The target is an SMI1 / KNR4 family (SUKH-1) protein from Streptosporangiales.

Target sequence: MNITEINGLPLPRELLDLLDSGRWRVPDDRARLAEVFGDRPVQPVFYQVDLMLSENAAWAGETSPYYLGEPDPIRPPGDIDPRRSLLIGDLGPDLPFALDYRGPGEPGVCYLASWGDRWVTVAESVADLAVRCGL

Starting minibinder sequence: MSEEARKVLEYVEELKKKGVKLVVSRETYVKAIYRNHFSMRRYVEADLEEFFPKEEYTLDDMAEAFIAFGEKYEPENLAKKLRYVIESLLAQ

Predicted structure:
């Protein structure tokens, strides 16, 4: 599968490399994963391309207020913008993490923390996330 | 009983004390779950008959089903999730 973008947003090269090499998967070290995200993973999944496509099909157009985090008038719409982000995994169920394309350079990784109230930054890029998780 | 299950039951009891009455079909209840919590969809679909076997759901039935689902899948914020579902059903 040679998908290079979803919802008009380009997938980072490091993510494509991890997908192609089979390294984009939940690391065995769950304690390390929990440290990176600040939450205990219950049913974590790092989305392969097919699931990434299906989860993001609803994301931009059908996002419930439940997933929007805090509003921010300086950086609207707030913690996340469904039209400028891509879901790439879930610590699950229903604790997604996503790429945020609103900044300069490579998209950072943000995560809907366990309260469901806030998205927080957990890595500067997919490459940074990969190093932190030991992928 | 988990703390989240207790919060679910407390929420439903408060609604009943306020005189809220709600009876919906399984299809209506499950669609409300999908609409409000789309990334739970794949888990609900996988075990639909196990956790949502009834044809109709009262507030008590909704709470019971959601708690049983939560025991298997351990979603965070179970009570908050149910509140979003029920509020969306009541807003119709």
């Amino acid at each position: 599968m040679n998908i290079t973008e979803i919802n008009g947003l380009p997938l980072p090269r490091e993510l494509l490399d991890l997908l192609d090499s089979g390294r984009w998967r939940v690391p065995d070290d769950r304690a390390r994963l929990a440290e990176v995200f600040g939450d205990r993973p219950v049913q974590p999944v790092f989305y392969q391309v097919d699931l990434m496509l299906s989860e993001n099909a609803a994301w931009a157009g059908e996002t419930s207020p439940y997933y929007l985090g805090e509003p921010d008038p300086i950086r609207p719409p707030g913690d996340i913008d469904p039209r400028r982000s891509l879901l790439i995994g879930d610590l699950g169920p229903d604790l997604p993490f996503a790429l945020d394309y609103r900044g300069p350079g490579e998209p950072g990784v943000c995560y809907l923390a366990s309260w469901g109230d806030r998205w927080v930054t957990v890595a500067e890029s997919v490459a940074d996330l990969a190093v932190r998780c030991g992928l | 009983m988990s703390e989240e299950a207790r919060k679910v039951l407390e929420y439903v009891e408060e609604l009943k004390k306020k005189g809220v009455k709600l009876v919906v079909s399984r299809e209506t209840y499950v669609k409300a779950i999908y609409r409000n919590h789309f990334s739970m969809r794949r888990y609900v679909e996988a075990d639909l008959e196990e956790f949502f076997p009834k044809e109709e759901y009262t507030l008590d039935d909704m709470a019971e089903a959601f708690i049983a689902f939560g025991e298997k899948y351990e979603p965070e914020n179970l009570a908050k999730k149910l509140r979003y579902v029920i509020e969306s059903l009541l807003a119709q």

Every structure and outcome described here is computed, and none is measured.

We begin with K81P, in the binder's fifth helix. Predicted binding is far worse than that of the starting design, which remains the parent, the best design so far on which each step builds. K81 lies against target Y66, hydrogen-bonds to it and forms a salt bridge with target D94. The variant has no reliable bound structure, but proline can make neither polar contact and probably disrupts the helix too.

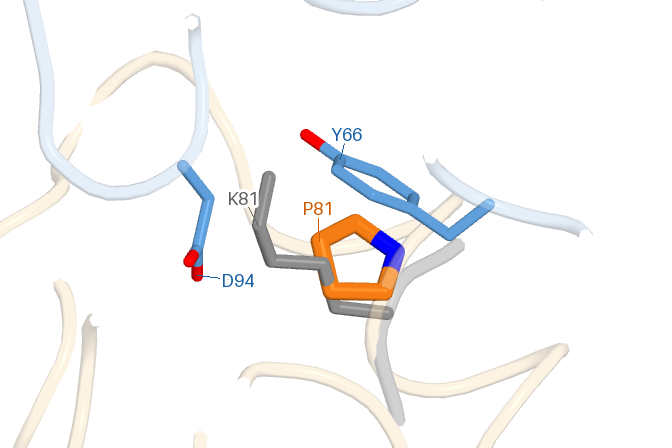
K81P beside target Y66 and D94, with the old side chain in gray, the new one in orange and target residues in blue. Each close-up shows one of several predicted models, with close polar atoms joined by dashes; the text counts only contacts that most of the models share.

Step 2 makes Y73D in helix 4, and the predicted effect on binding is strongly negative. The tyrosine rests on target Q43 and P93. Where the aspartate would sit is uncertain, though a short, charged side chain seems a poor substitute for a ring covering a nonpolar proline.

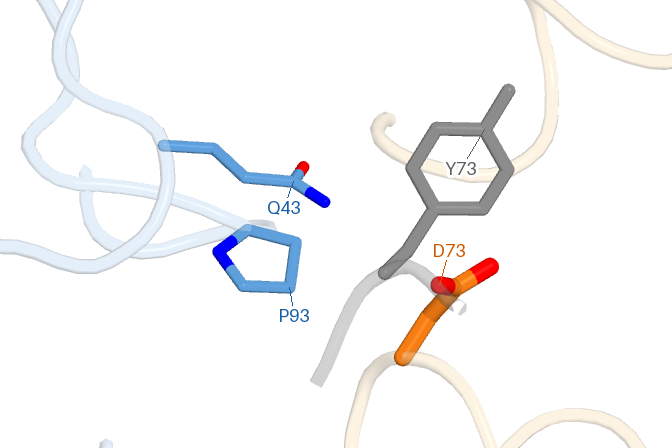
Y73D with target Q43 and P93.

In step 3, Y43K in helix 3 is expected to reduce affinity sharply. Binder Y43 also lies on target Q43 and P93. The variant cannot be placed with confidence, so we can only infer that a flexible, charged lysine fails to replace the ring's broad surface.

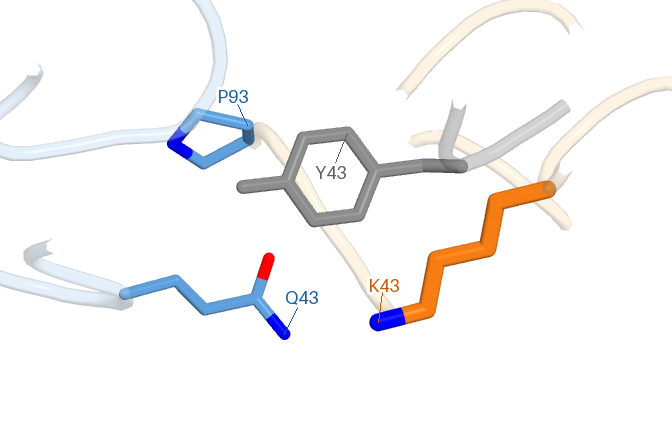
Y43K with target Q43 and P93.

Step 4 combines R35M, M40F and E74D, with an unfavorable computed effect. In the parent, R35 in helix 2 grazes target S64, M40 in helix 3 rests on target D94, and loop residue E74 forms a salt bridge with target R40 while touching target V42. A shorter acid might miss the arginine, or phenylalanine might crowd its site. With no dependable pose and three mutations together, we cannot assign the loss.

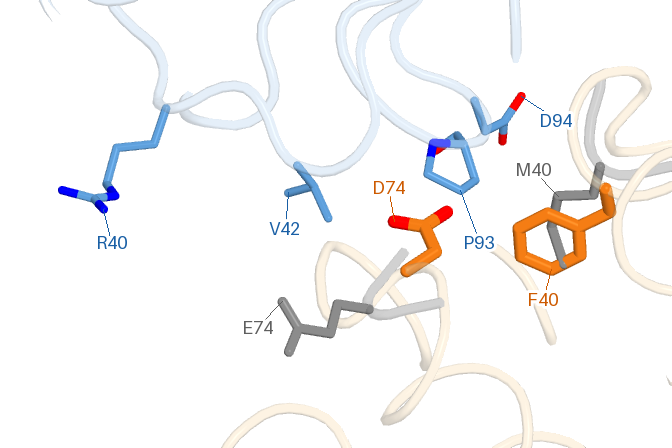
E74D and M40F with target R40, V42, P93 and D94.

Step 5 makes P75L, in the loop between helices 4 and 5, and is predicted to beat the parent by a wide margin. Both residues contact target P93, but leucine may cover it better while freeing the loop backbone. Elsewhere, binder S39 gains a hydrogen bond to the backbone of target D94, binder Y43 gains one to target D90, and binder F38 reaches target A58. Binder E76 and K80 lose some packing. The benefit may thus come partly from a resettling of the interface. L75 is carried forward.

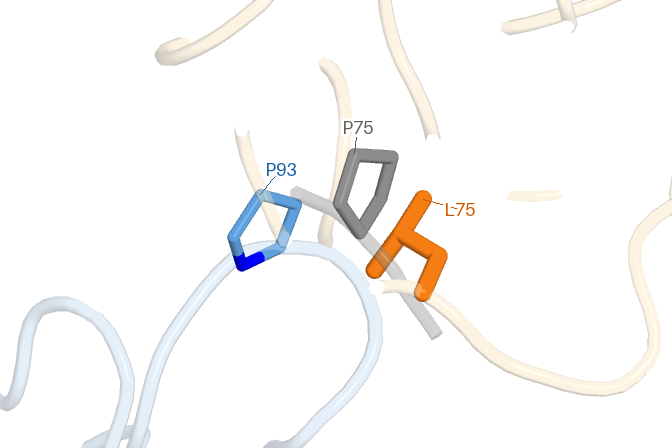
P75L with target P93.

After step 6, Y73Q, modelled binding is far worse than the new parent's. Glutamine hydrogen-bonds to target Q43 but gives up the ring's packing on Q43 and P93, and binder H37 and S39 lose hydrogen bonds to target D94. One new polar contact apparently does not pay for that lost surface.

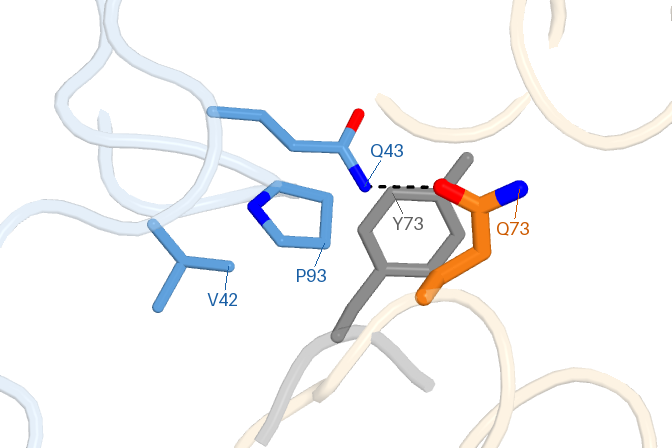
Y73Q with target V42, Q43 and P93.

Step 7 brings S39N, R42Q and K81Q, and their predicted effect is negative. Binder residue 39 trades its contacts with target Y67, D94 and P96 for E55 and D90. Binder Q42 loses the arginine's packing on target L51 and salt bridge to D90, while binder Q81 holds target D94 by a hydrogen bond in place of a salt bridge. Binder residues 36 to 38 also change partners, suggesting a shifted pose that no single mutation can be blamed for.

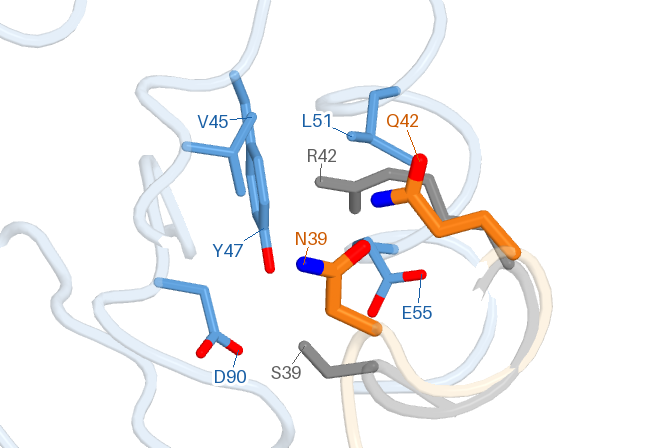
S39N and R42Q near target L51, E55 and D90, with the old binder laid onto the new pose.

In step 8, R42V, Y43N and K80N together lower the expected affinity. Binder V42 packs against target V45, Y47, L51 and E55 but cannot form the salt bridge to D90. Binder N43 keeps the hydrogen bond to the backbone of target Q43 yet loses D90 and G92. Binder N80 replaces a salt bridge to target D117 with a hydrogen bond. Lost charge pairing and lost aromatic surface are both plausible causes.

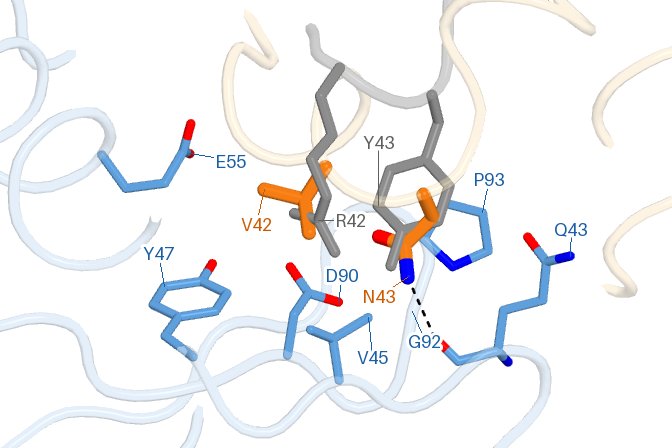
Y43N and R42V with target Q43, V45, Y47, E55, D90, G92 and P93.

Step 9, F69L in helix 4, is computed to be unfavorable. Phenylalanine reaches target P93, whereas the smaller leucine makes no lasting contact. Binder R42 also lets go of target L51 and D90. The ring probably helps enclose P93 and may steady neighboring contacts.

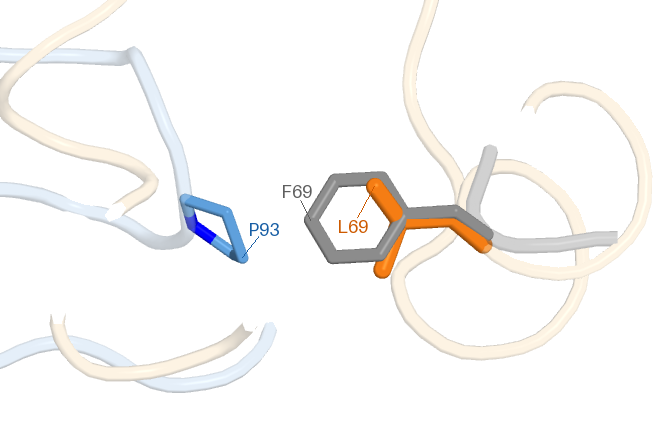
F69L with target P93.

Step 10 makes the loop mutation E76Q, which wins against the parent on predicted binding. Both side chains only brush target S114 and W115. Binder Y73 gains contact with target V42, and binder F38 loses target A58, so the contacts explain little. Removing a negative charge may help near a surface that carries D94 and D117. Q76 joins L75 in the parent.

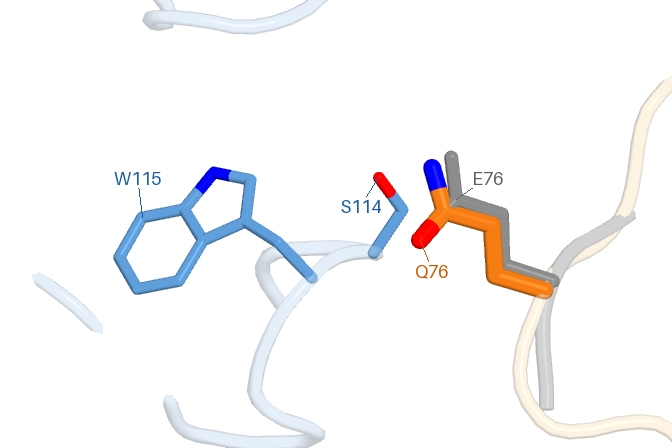
E76Q with target S114 and W115.

With F38Y, Q76E and E87L in step 11, predicted binding falls far below the parent's. Binder F38, in helix 3, nestles among target W59, Y67 and L87. Tyrosine keeps Y67 and touches A58 but leaves W59 and L87, perhaps because its hydroxyl does not suit that nonpolar site. Binder R42 and Y43 lose polar contacts with target D90, and binder position 87 stays off the target. Since Q76E also reverses the previous gain, F38Y cannot take all the blame.

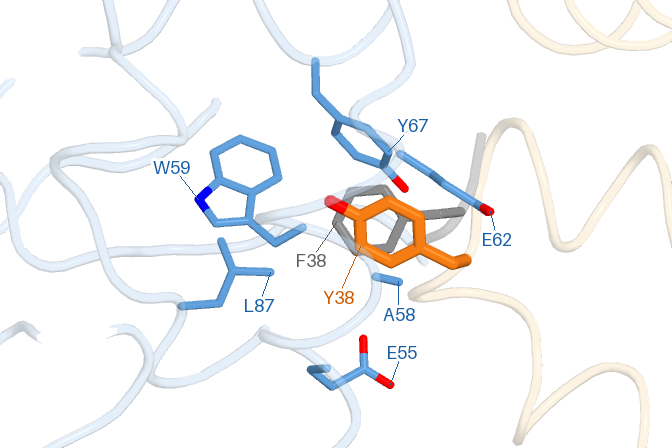
F38Y among target residues including A58, W59, Y67 and L87.

Step 12 tests R42V alone, and the modelled effect is strongly negative. In this parent the arginine, on helix 3, lies against target L51 and forms salt bridges with both E55 and D90. The valine makes no stable contact here, and binder Y43 loses its hydrogen bond to target D90. The two acids appear to call for a long, positive side chain.

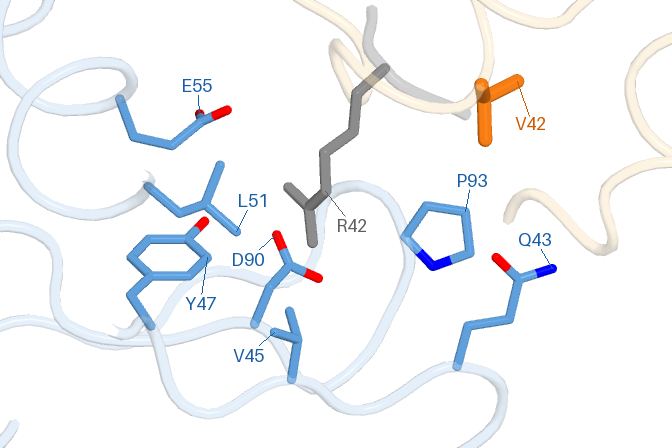
R42V among target residues including L51, E55 and D90.

In step 13, M40R is predicted to weaken binding greatly. Methionine packs against target P93 and D94. Arginine forms a salt bridge with D94 instead, but binder H37 loses its hold on that same residue, and binder S39 loses its backbone hydrogen bond to target Y67. A sensible charge pair can apparently cost more than it gives when it disturbs an existing network.

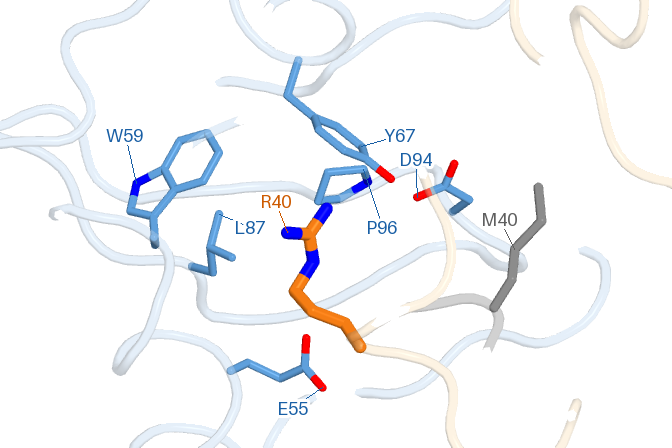
M40R near target Y67, D94 and P96, with the old binder laid onto the new pose.

Step 14, L75I, has an unfavorable computed effect. Isoleucine still touches target P93, but binder F69 loses that proline and binder Y73 loses target V42. As the two side chains are isomers, shape is the likely cause: branching next to the backbone may displace the neighboring rings.

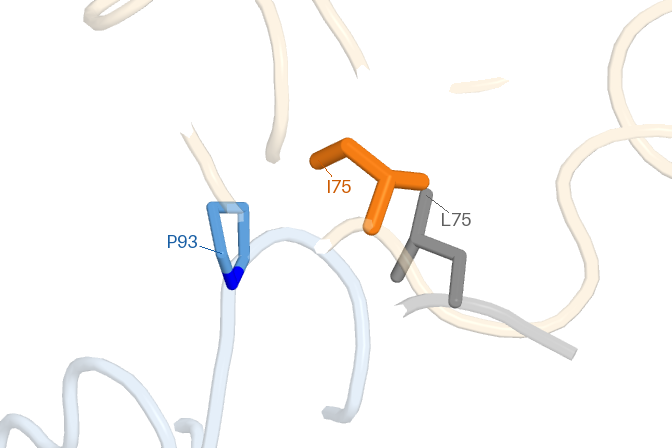
L75I with target P93.

Step 15, R42W, loses heavily to the parent in predicted binding. Tryptophan lies on target V45 and L51, but the salt bridges to E55 and D90 disappear, as does the hydrogen bond from binder Y43 to target D90. Taken with valine, this suggests that nonpolar packing, small or large, cannot replace arginine's charge pairing.

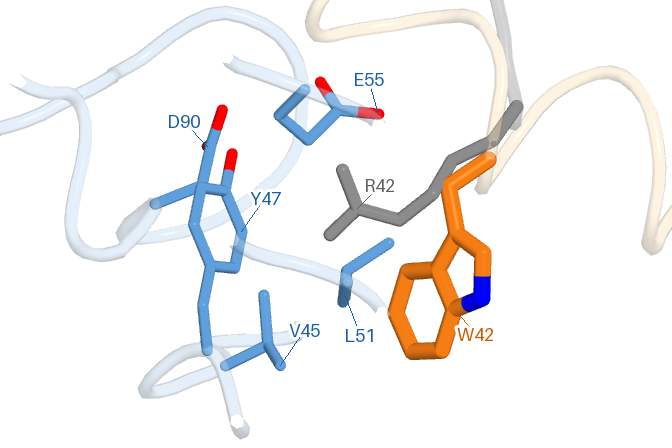
R42W with target V45, Y47, L51, E55 and D90.

Step 16 combines Y43W, D47N and Q76K, and modelled binding is better than the parent's. Binder W43 keeps an aromatic surface on target D90, G92 and P93 and hydrogen-bonds to target Q43, though the tyrosine's hydrogen bond to D90 is gone. Binder K76 settles onto target S114 and W115, which glutamine only skimmed. Binder position 47 has no persistent contact before or after. D47N and Q76K both make the binder more positive, which may suit this acidic surface, but the contributions cannot be separated. All three mutations are carried forward.

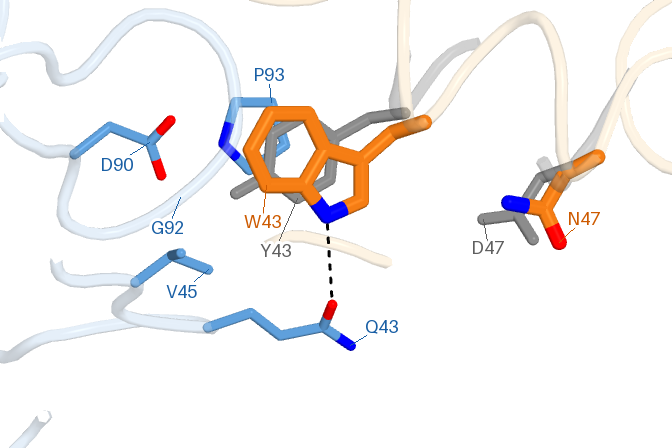
Y43W and D47N with target Q43, V45, D90, G92 and P93.

Step 17 makes E4Y in helix 1, and the predicted effect is roughly neutral. The glutamate touches target W115, while tyrosine finds no steady partner, so that contact probably contributes little. The parent keeps E4.

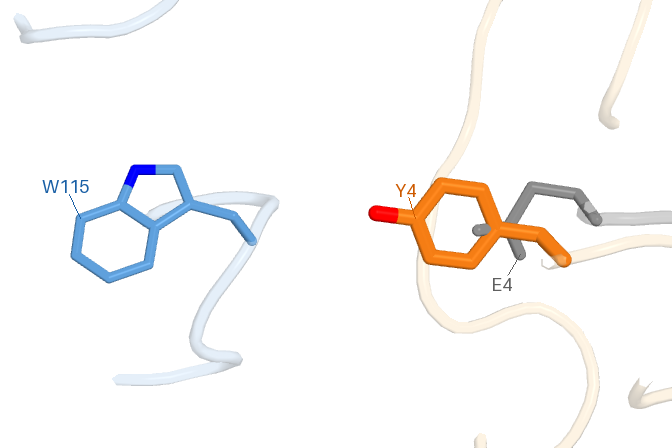
E4Y with target W115.

In step 18, N36L in helix 2 sharply reduces the expected affinity. Asparagine only grazes target S64, Y66 and Y67, and leucine likewise grazes S64 and Y67. Neighboring binder H37 loses its packing on target D94, but the contacts hardly account for so large a loss. Asparagine may support the turn into helix 3.

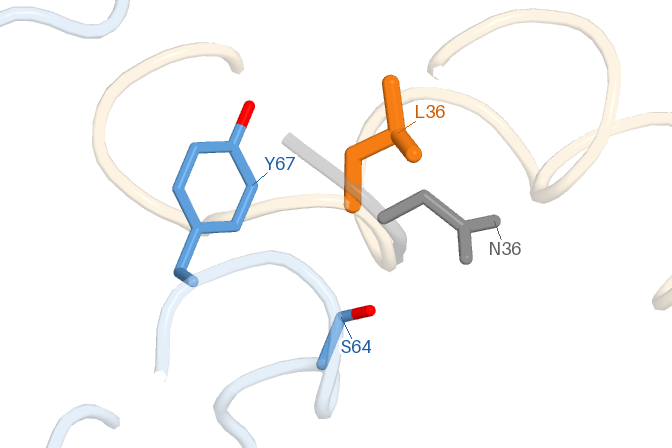
N36L with target S64 and Y67.

Step 19, Y73I, is computed to be unfavorable. Isoleucine retains target P93 but loses target V42 and Q43. Binder K76 also comes close to the like-charged target R40, and binder R42 leaves target L51. The loss is milder than with aspartate or glutamine, although the parents differ, which suggests that a nonpolar side chain does part of the ring's job.

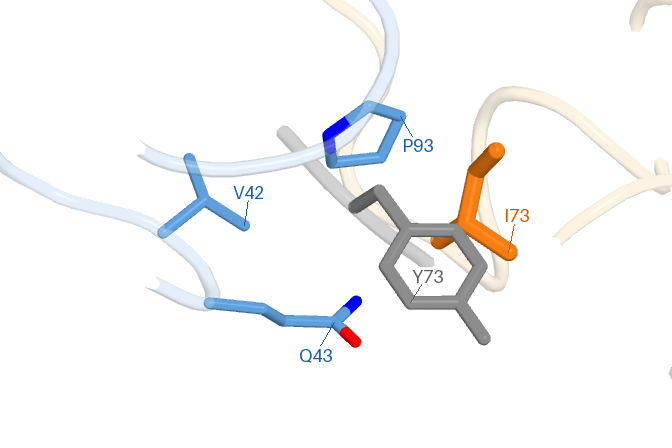
Y73I with target V42, Q43 and P93.

The best design overall is the one from step 16, which differs from the start by Y43W, D47N, P75L and E76K. It is predicted to bind far better than the starting design, and its interface is modelled with confidence.

Final sequence: MSEEARKVLEYVEELKKKGVKLVVSRETYVKAIYRNHFSMRRWVEANLEEFFPKEEYTLDDMAEAFIAFGEKYELKNLAKKLRYVIESLLAQ

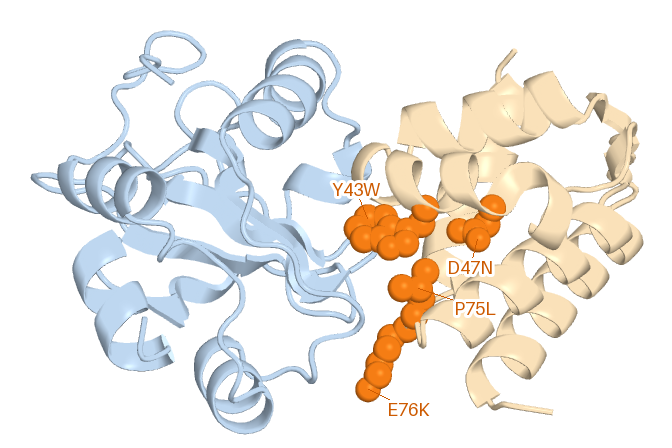
The whole final complex, with the target in pale blue, the binder in pale orange and side chains that differ from the start as orange spheres.

The predictions favor a binder that surrounds target P93 with nonpolar side chains: methionine at 40, an aromatic ring at 43 (tryptophan in the best design), phenylalanine at 69, tyrosine at 73 and leucine at 75. A second hydrophobic site, formed by target W59, Y67 and L87, holds binder F38, while binder Y84 covers target P65 and Y66.

Around these sites, the models favor arginine at binder position 42, pairing with target E55 and D90, and lysine at 81, engaging target Y66 and D94. They also favor asparagine at 36 and glutamine or lysine over glutamate at 76. The best design preserves the hydrogen bonds from binder H37 and S39 to target D94, the backbone hydrogen bonds from binder F38 and S39 to target Y67, and the salt bridge from binder E74 to target R40.

The predictions argue against replacing the binder's rings around target P93 with smaller or charged side chains, against isoleucine at 75 or proline at 81, and against removing the charge at 42. Positive charge has to be placed with care, since arginine at binder position 40 gains a salt bridge and still greatly weakens predicted binding.